User: The target is Late embryogenesis abundant protein LEA-2 subgroup domain-containing protein, from unclassified Gammaproteobacteria.

Target sequence: MNSFGIRVALLLLAGLVAGCQTGPIRLTDASLQFDLEGLERTHDGLTMSVLVLNPNDHSVLVGGASLSFALEDQQPLTLEVPLNLDIAPRNRERIRVLLPPDRKILEMLGELDDGARARLSYRLEIELQLQDSRPTGSRIDAFLHRVPGQTGRYR

Starting binder: DAEVEAILREARSQAEAERRLEALFERRYGGRARVKLVKPRAEAGEGPDGPIVTVTAFAQLRDERGDVWVIPFPYEYLLAENPRHAEIYLQ

Modelled complex:
């Protein structure tokens, strides 16, 4: 029975350590992961799809987002959006944003559709405003391509 | 969007405007909508008839697939014709 007492003591110590981690580890240092899944042109306009992964063991509460999207050397399209979003632990959300109309962006996407260009460089900057920690964000610099066989889709 | 414009024109507070817009979008889209009015960047917007203000309502909706939609609805108005709106939407 001496080993049982030691096991109970170790379990209590593990519980204390877990409690300390949940207490002092706040969302202030949480790192959300972002991915641009793509753009889709529909009759309603241009929709941007962003995946946001919460790798933490606790919920992350999102109160807003700042977006900046630019193709090539064009002036960025900027958008500030309020959100009320709870991203569950170890889970992700697909956020679909209907972008304001931008004639130049649509014109350049048309060049991908027509085959006049094979790709477009883009820069996407995303910053999420979190309720209990500092804002978290990412910058993505990559290339946008037409999805073969799918009109109006780009990734 | 005439219904959005009517709500923004008639509301006596930002909270009333948001509540009425939520009800409108819940009727149109069949889901629970969360609406937030964002202060316009434009105390300084200029139109042909004087200063204009842009107010943007945002709807956040969850569709059947579980995706979260964010939809902006900008509305412009002439400040001189809507002086009450300066108290409600600018500051």
């Amino acid at each position: 029975m001496n080993s049982f007492g030691i096991r109970v003591a170790l379990l209590l110590l593990a519980g204390l350590v877990a409690g300390c981690q949940t207490g002092p580890i706040r969302l202030t240092d949480a790192s959300l992961q972002f991915d641009l899944e793509g753009l889709e042109r529909t009759h309603d306009g241009l929709t941007m799809s962003v995946l946001v992964l919460n790798p933490n063991d606790h919920s992350v509460l999102v109160g807003g987002a700042s977006l900046s999207f630019a193709l090539e050397d064009q002036q960025p399209l900027t958008l500030e959006v309020p959100l009320n979003l709870d991203i569950a632990p170890r889970n992700r959300e697909r956020i679909r944003v209907l972008l304001p109309p931008d004639r130049k962006i649509l014109e350049m996407l048309g060049e991908l559709d027509d085959g006049a260009r094979a790709r477009l460089s883009y820069r996407l900057e995303i910053e999420l405003q979190l309720q209990d920690s500092r804002p978290t964000g990412s910058r993505i610099d990559a290339f946008l391509h037409r999805v073969p066989g799918q009109t109006g889709r780009y990734r | 969007d005439a219904e959005v414009e009517a709500i923004l024109r008639e509301a006596r507070s930002q909270a009333e405007a948001e509540r009425r817009l939520e009800a409108l979008f819940e009727r149109r889209y069949g889901g629970r909508a969360r609406v937030k009015l964002v202060k316009p960047r434009a105390e300084a917007g200029e139109g042909p008839d004087g200063p204009i203000v842009t107010v943007t309502a945002f709807a956040q909706l969850r569709d059947e697939r579980g995706d979260v939609w964010v939809i902006p609805f900008p509305y412009e108005y002439l400040l001189a014709e809507n002086p009450r709106h300066a108290e409600i939407y600018l500051q």

Expert: All structures and outcomes here reflect a model's prediction of the interface, with nothing measured in a lab.

User: What does A44R/I71N do to the starting binder?

Expert: The pair is expected to make a stronger binder and becomes the current lead. Position 44 has no lasting target contact either way, and both I71 and N71 only graze target L98. The pose shifts, however: binder K36 leaves target P82 to pack on N84 and hydrogen-bond to its backbone. Binder V38 gains target L83, while binder V70 loses target V97. The benefit may be indirect, and neither replacement can be credited alone.

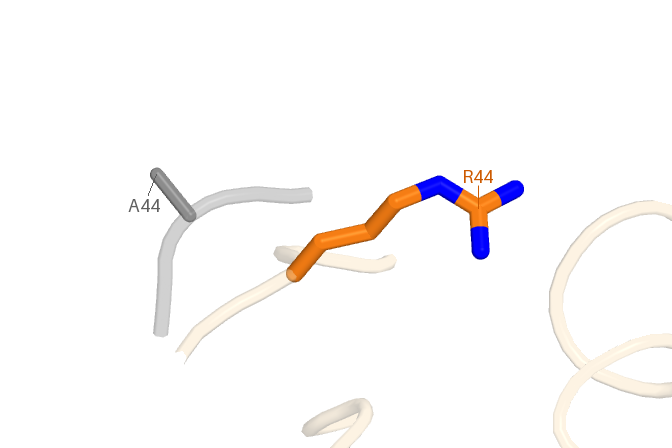
A44R, with the old binder laid onto the new pose, shows the old side chain in gray and the new in orange, with no target residue (blue in close-ups) near enough to draw. The close-ups each come from a single predicted structure, whose polar contacts are dashed; the text follows the consensus of the predictions, so the two can differ.

User: What about R62N?

Expert: A much weaker binder is expected. Binder R62 forms a salt bridge with target E93, and with asparagine the model finds no reliable pose. A short, neutral side chain probably cannot stand in for that long, positively charged one.

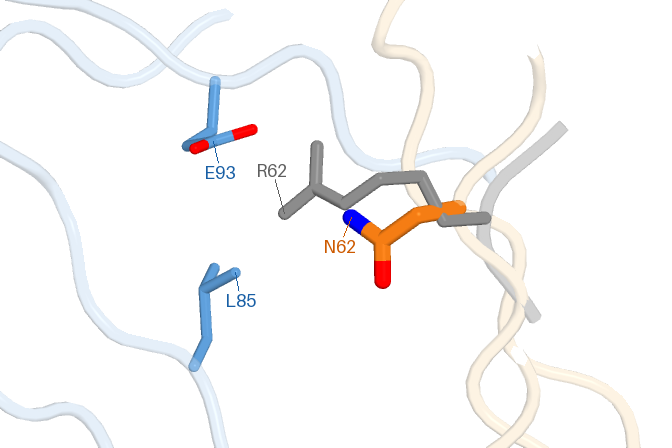
R62N is shown with target L85 and E93.

User: How does H85L fare?

Expert: It is expected to be a stronger binder, so it joins the current lead. Binder position 85 lies in the third helix and makes no consistent target contact as either residue. The pose moves and binder V70 regains target V97, but the contacts leave the link to leucine unexplained.

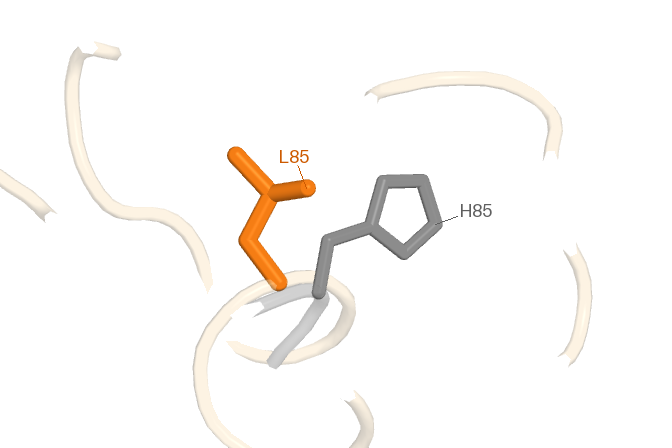
H85L is shown with the old binder laid onto the new pose and no target residue near enough to draw.

User: And K36Q?

Expert: This one is expected to be a weaker binder. In the binder's first strand, Q36 still rests against target N84 but lacks lysine's hydrogen bond to that residue's backbone. The pose shifts and binder V68 picks up target L85, which apparently does not make up for the lost bond.

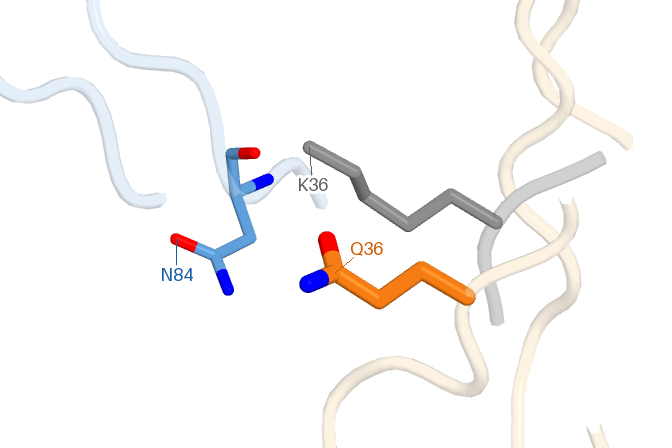
K36Q is shown with target N84, the old binder laid onto the new pose.

User: What happens with D67L?

Expert: Expect a far weaker binder. D67, in the binder's third strand, packs against target R94 and R96 and forms salt bridges with both. Leucine has no charge to offer these arginines, which may be why no dependable pose emerges.

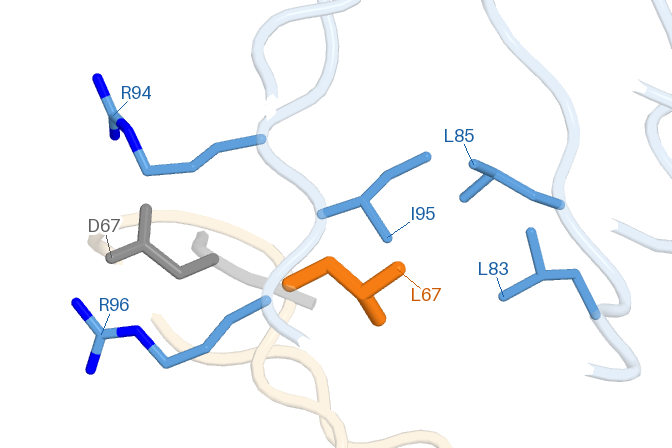
D67L is shown with target L83, L85, R94, I95 and R96.

User: And D67E at the same position?

Expert: It too is expected to be a much weaker binder. E67 packs only on target R94 and bridges only to R96, where aspartate does both with each. The pose shifts, and binder V70 loses its packing on target V97 and its backbone hydrogen bond to L98. Charge alone seems insufficient: one extra methylene may misplace the carboxylate and disturb the neighboring strand pairing.

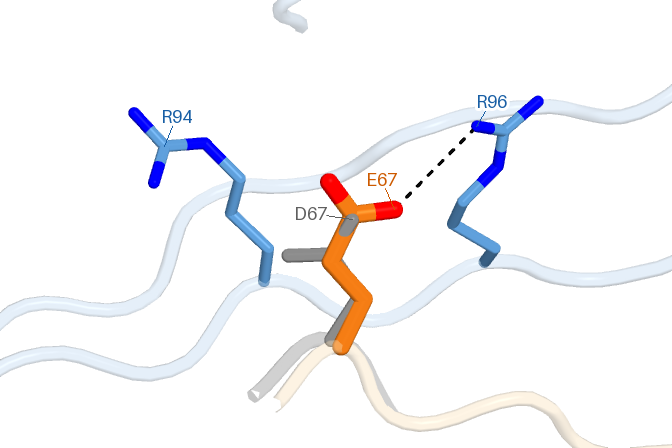
D67E is shown with target R94 and R96.

User: What does P40V do?

Expert: The result is expected to be a stronger binder, and the current lead now carries A44R/I71N/H85L/P40V. Neither residue at binder position 40 holds a target contact, but the pose is different. In it, binder L37, K39 and R41 all lie against target P82. Valine suits a strand better than proline does, so it may help the first strand settle, though that is an inference.

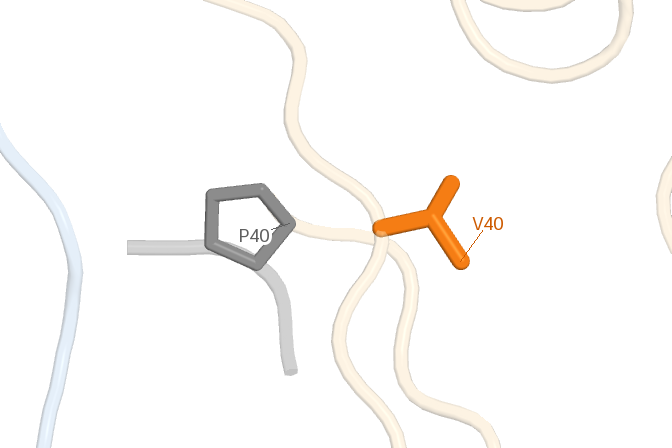
P40V is shown with the old binder laid onto the new pose and no target residue near enough to draw.

User: How about L37V?

Expert: That is expected to be a far weaker binder. Binder L37 spans target P82, L83 and N84, whereas valine reaches only N84. Both are hydrophobic, so leucine's extra length is probably what matters.

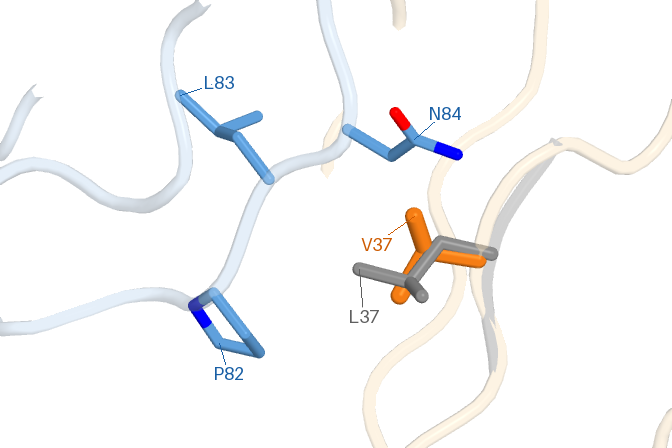
L37V is shown with target P82, L83 and N84.

User: What comes of R41K/F58M?

Expert: Together they are expected to give a much weaker binder. K41 loses arginine's contact with target P82, and M58, in the binder's second strand, keeps P82 but loses V81. As the pose shifts, binder L37 leaves target P82, L83 and N84, while binder V38 and K36 take over that stretch. The new arrangement seems a poor substitute, but this trial cannot divide the blame.

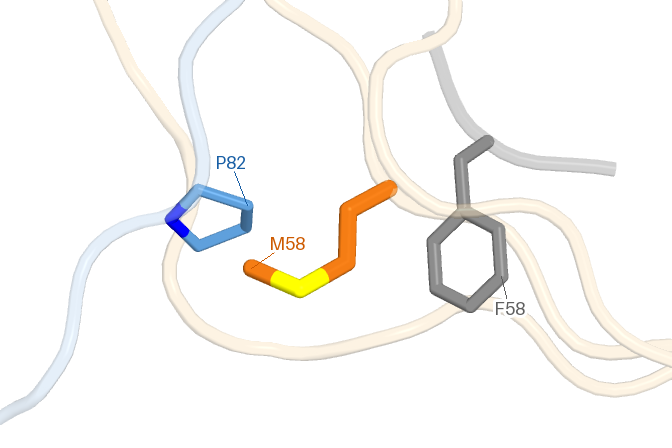
F58M is shown with target P82, the old binder laid onto the new pose.

User: And Q60F/D67F?

Expert: A far weaker binder is expected, with no convincing pose. Binder Q60 normally packs on target L83 and N84 and hydrogen-bonds to the N84 backbone. Phenylalanine's side chain can supply neither that bond nor the salt bridges of binder D67. The earlier results at 67 suggest D67F could be enough, leaving the effect of Q60F unknown.

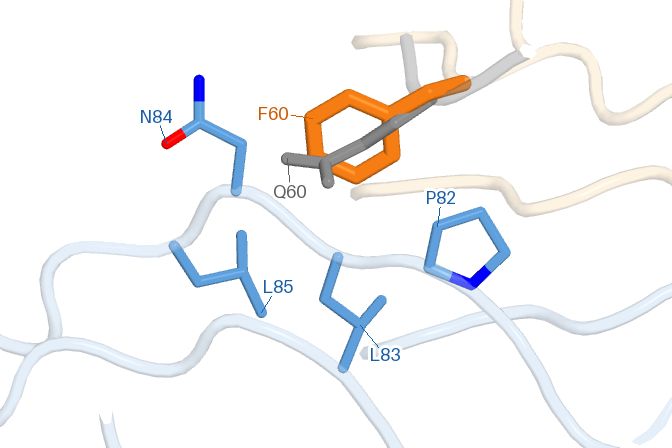
Q60F is shown with target P82, L83, N84 and L85.

User: What does Q60Y do alone?

Expert: It is expected to be a much weaker binder. Y60 retains the packing on target L83 and N84 and the backbone hydrogen bond, and the only contact lost is between binder L37 and target N84. The ring may crowd its neighbor, but the contacts hardly account for so large a drop.

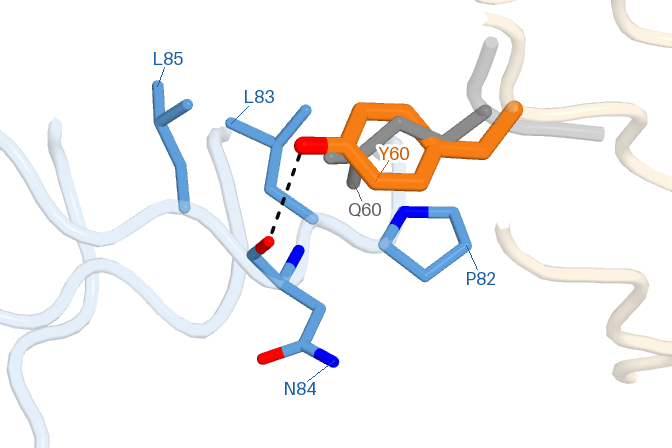
Q60Y is shown with target P82, L83, N84 and L85.

User: And F58M alone?

Expert: Here the expectation is a weaker binder. M58 touches target V81 and P82 just as phenylalanine does, but binder R41 comes away from P82. A flat, rigid ring may organize this patch better than a flexible chain. The predicted loss is smaller than with R41K/F58M, suggesting that R41K adds harm in that pair.

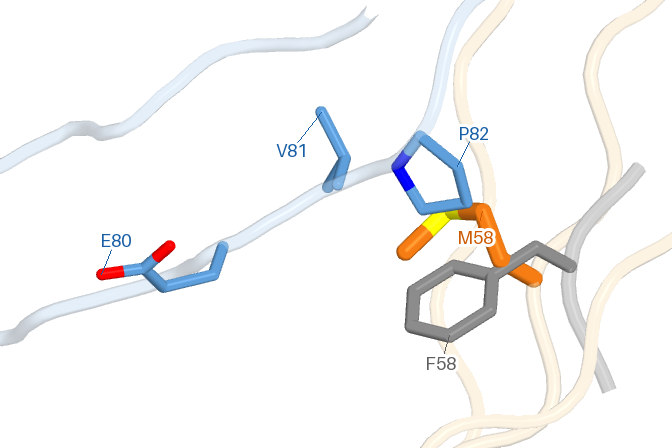
F58M is shown with target E80, V81 and P82.

User: How does F58I/R65V turn out?

Expert: The pair is expected to yield a weaker binder. I58 keeps target V81 and P82, binder loop position 65 has no stable contact before or after, and binder R41 even gains a hydrogen bond to the backbone of target E80. These contacts do not explain the loss. A preference for the ring at 58 would fit, but R65V may contribute.

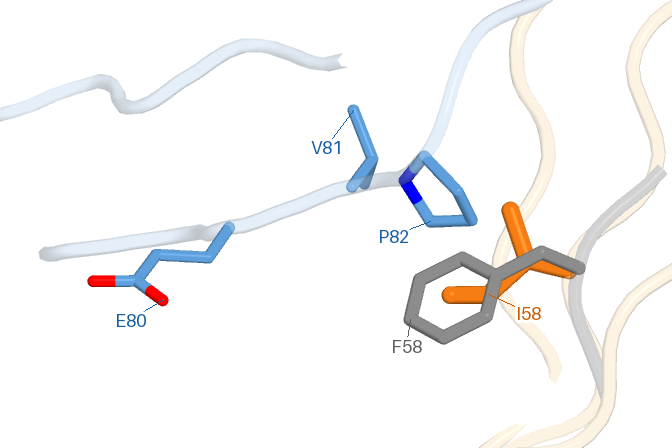
F58I is shown with target E80, V81 and P82.

User: What about Q60N/V70F?

Expert: It is expected to be a far weaker binder. The shorter N60 only brushes target P82, L83 and N84 and loses the hydrogen bond. F70 keeps valine's backbone bonds to target R96 and L98 and extends its packing from V81 to L79, P82 and V97. Meanwhile binder F58 loses target V81, and binder V68 loses target I95. Too little reach at 60, too much bulk at 70, or both could be responsible.

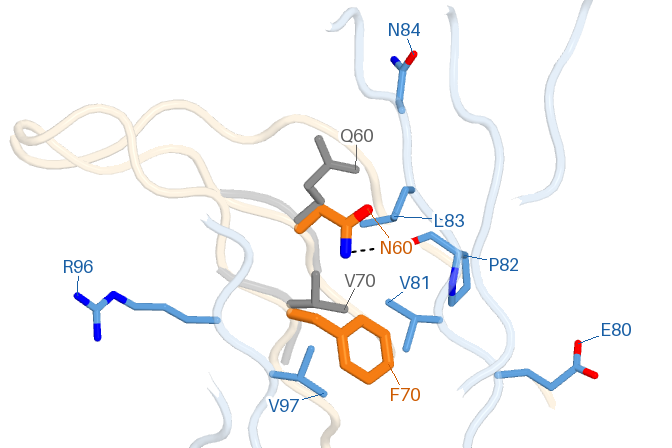
V70F and Q60N are shown with target E80, V81, P82, L83, N84, R96 and V97.

User: And K39R/R62A?

Expert: These are expected to make a much weaker binder. The pose is different, R39 lacks lysine's contact with target P82, and A62 cannot form the salt bridge to target E93. Given R62N, that missing bridge is a plausible cause, although K39R is not tested separately.

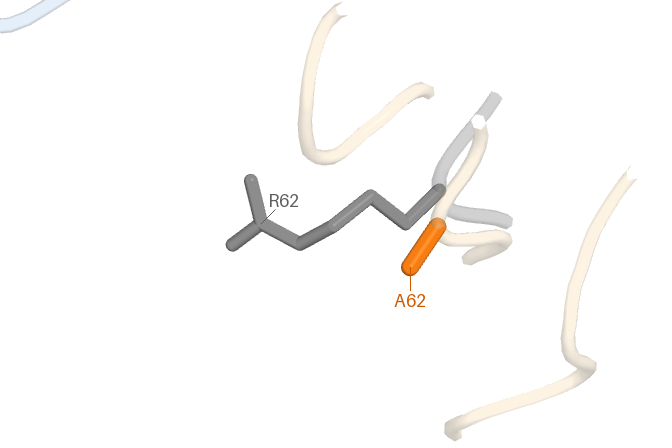
R62A is shown with the old binder laid onto the new pose and no target residue near enough to draw.

User: What does D67E/P72R do?

Expert: The prediction is a far weaker binder. E67 merely packs on target R94, with both salt bridges gone, and R72 trades proline's contact with target L98 for one with L79. D67E is already costly alone, so this says little about P72R beyond its failure to compensate.

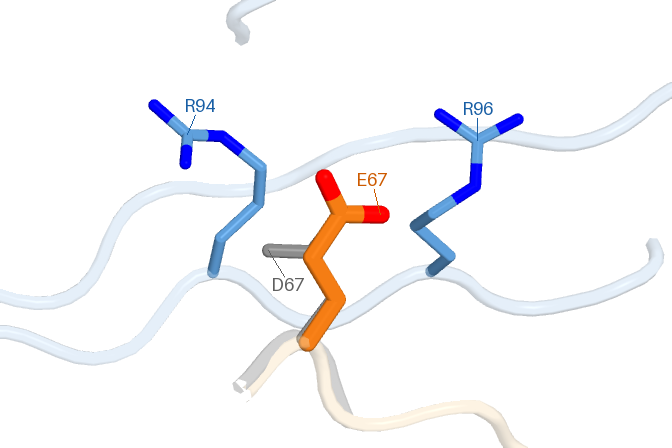
D67E is shown with target R94 and R96.

User: Which design is best overall, and what does this target want?

Expert: The best carries A44R/I71N/H85L/P40V and is expected to be a much stronger binder than the start, with a confidently predicted interface.

Its sequence is: DAEVEAILREARSQAEAERRLEALFERRYGGRARVKLVKVRAERGEGPDGPIVTVTAFAQLRDERGDVWVNPFPYEYLLAENPRLAEIYLQ

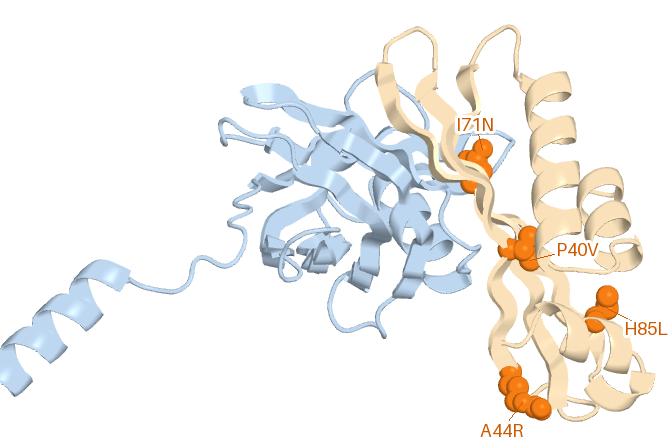
The whole final complex is shown with the target in pale blue, the binder in pale orange and the side chains that differ from the start as orange spheres.

The predictions favor a binder that pairs a strand with the target's, through backbone hydrogen bonds from binder V68 to target R94 and R96, and from binder V70 to target R96 and L98. Binder W69 and P72 add packing on target R96 and L98. Two charged positions appear essential: aspartate at binder 67 for target R94 and R96, and arginine at binder 62 for target E93.

Along target V81 to N84, the predictions favor a long hydrophobic leucine at binder 37, an aromatic ring at 58 and glutamine's reach and hydrogen bonding at 60, with binder K39 and R41 against target P82. They argue against removing either key charge, lengthening D67, shortening L37 or putting tyrosine at 60. Even conservative replacements at these contacts fare poorly, while the predicted gains come from positions that touch the target little or not at all, perhaps by adjusting how the binder sits.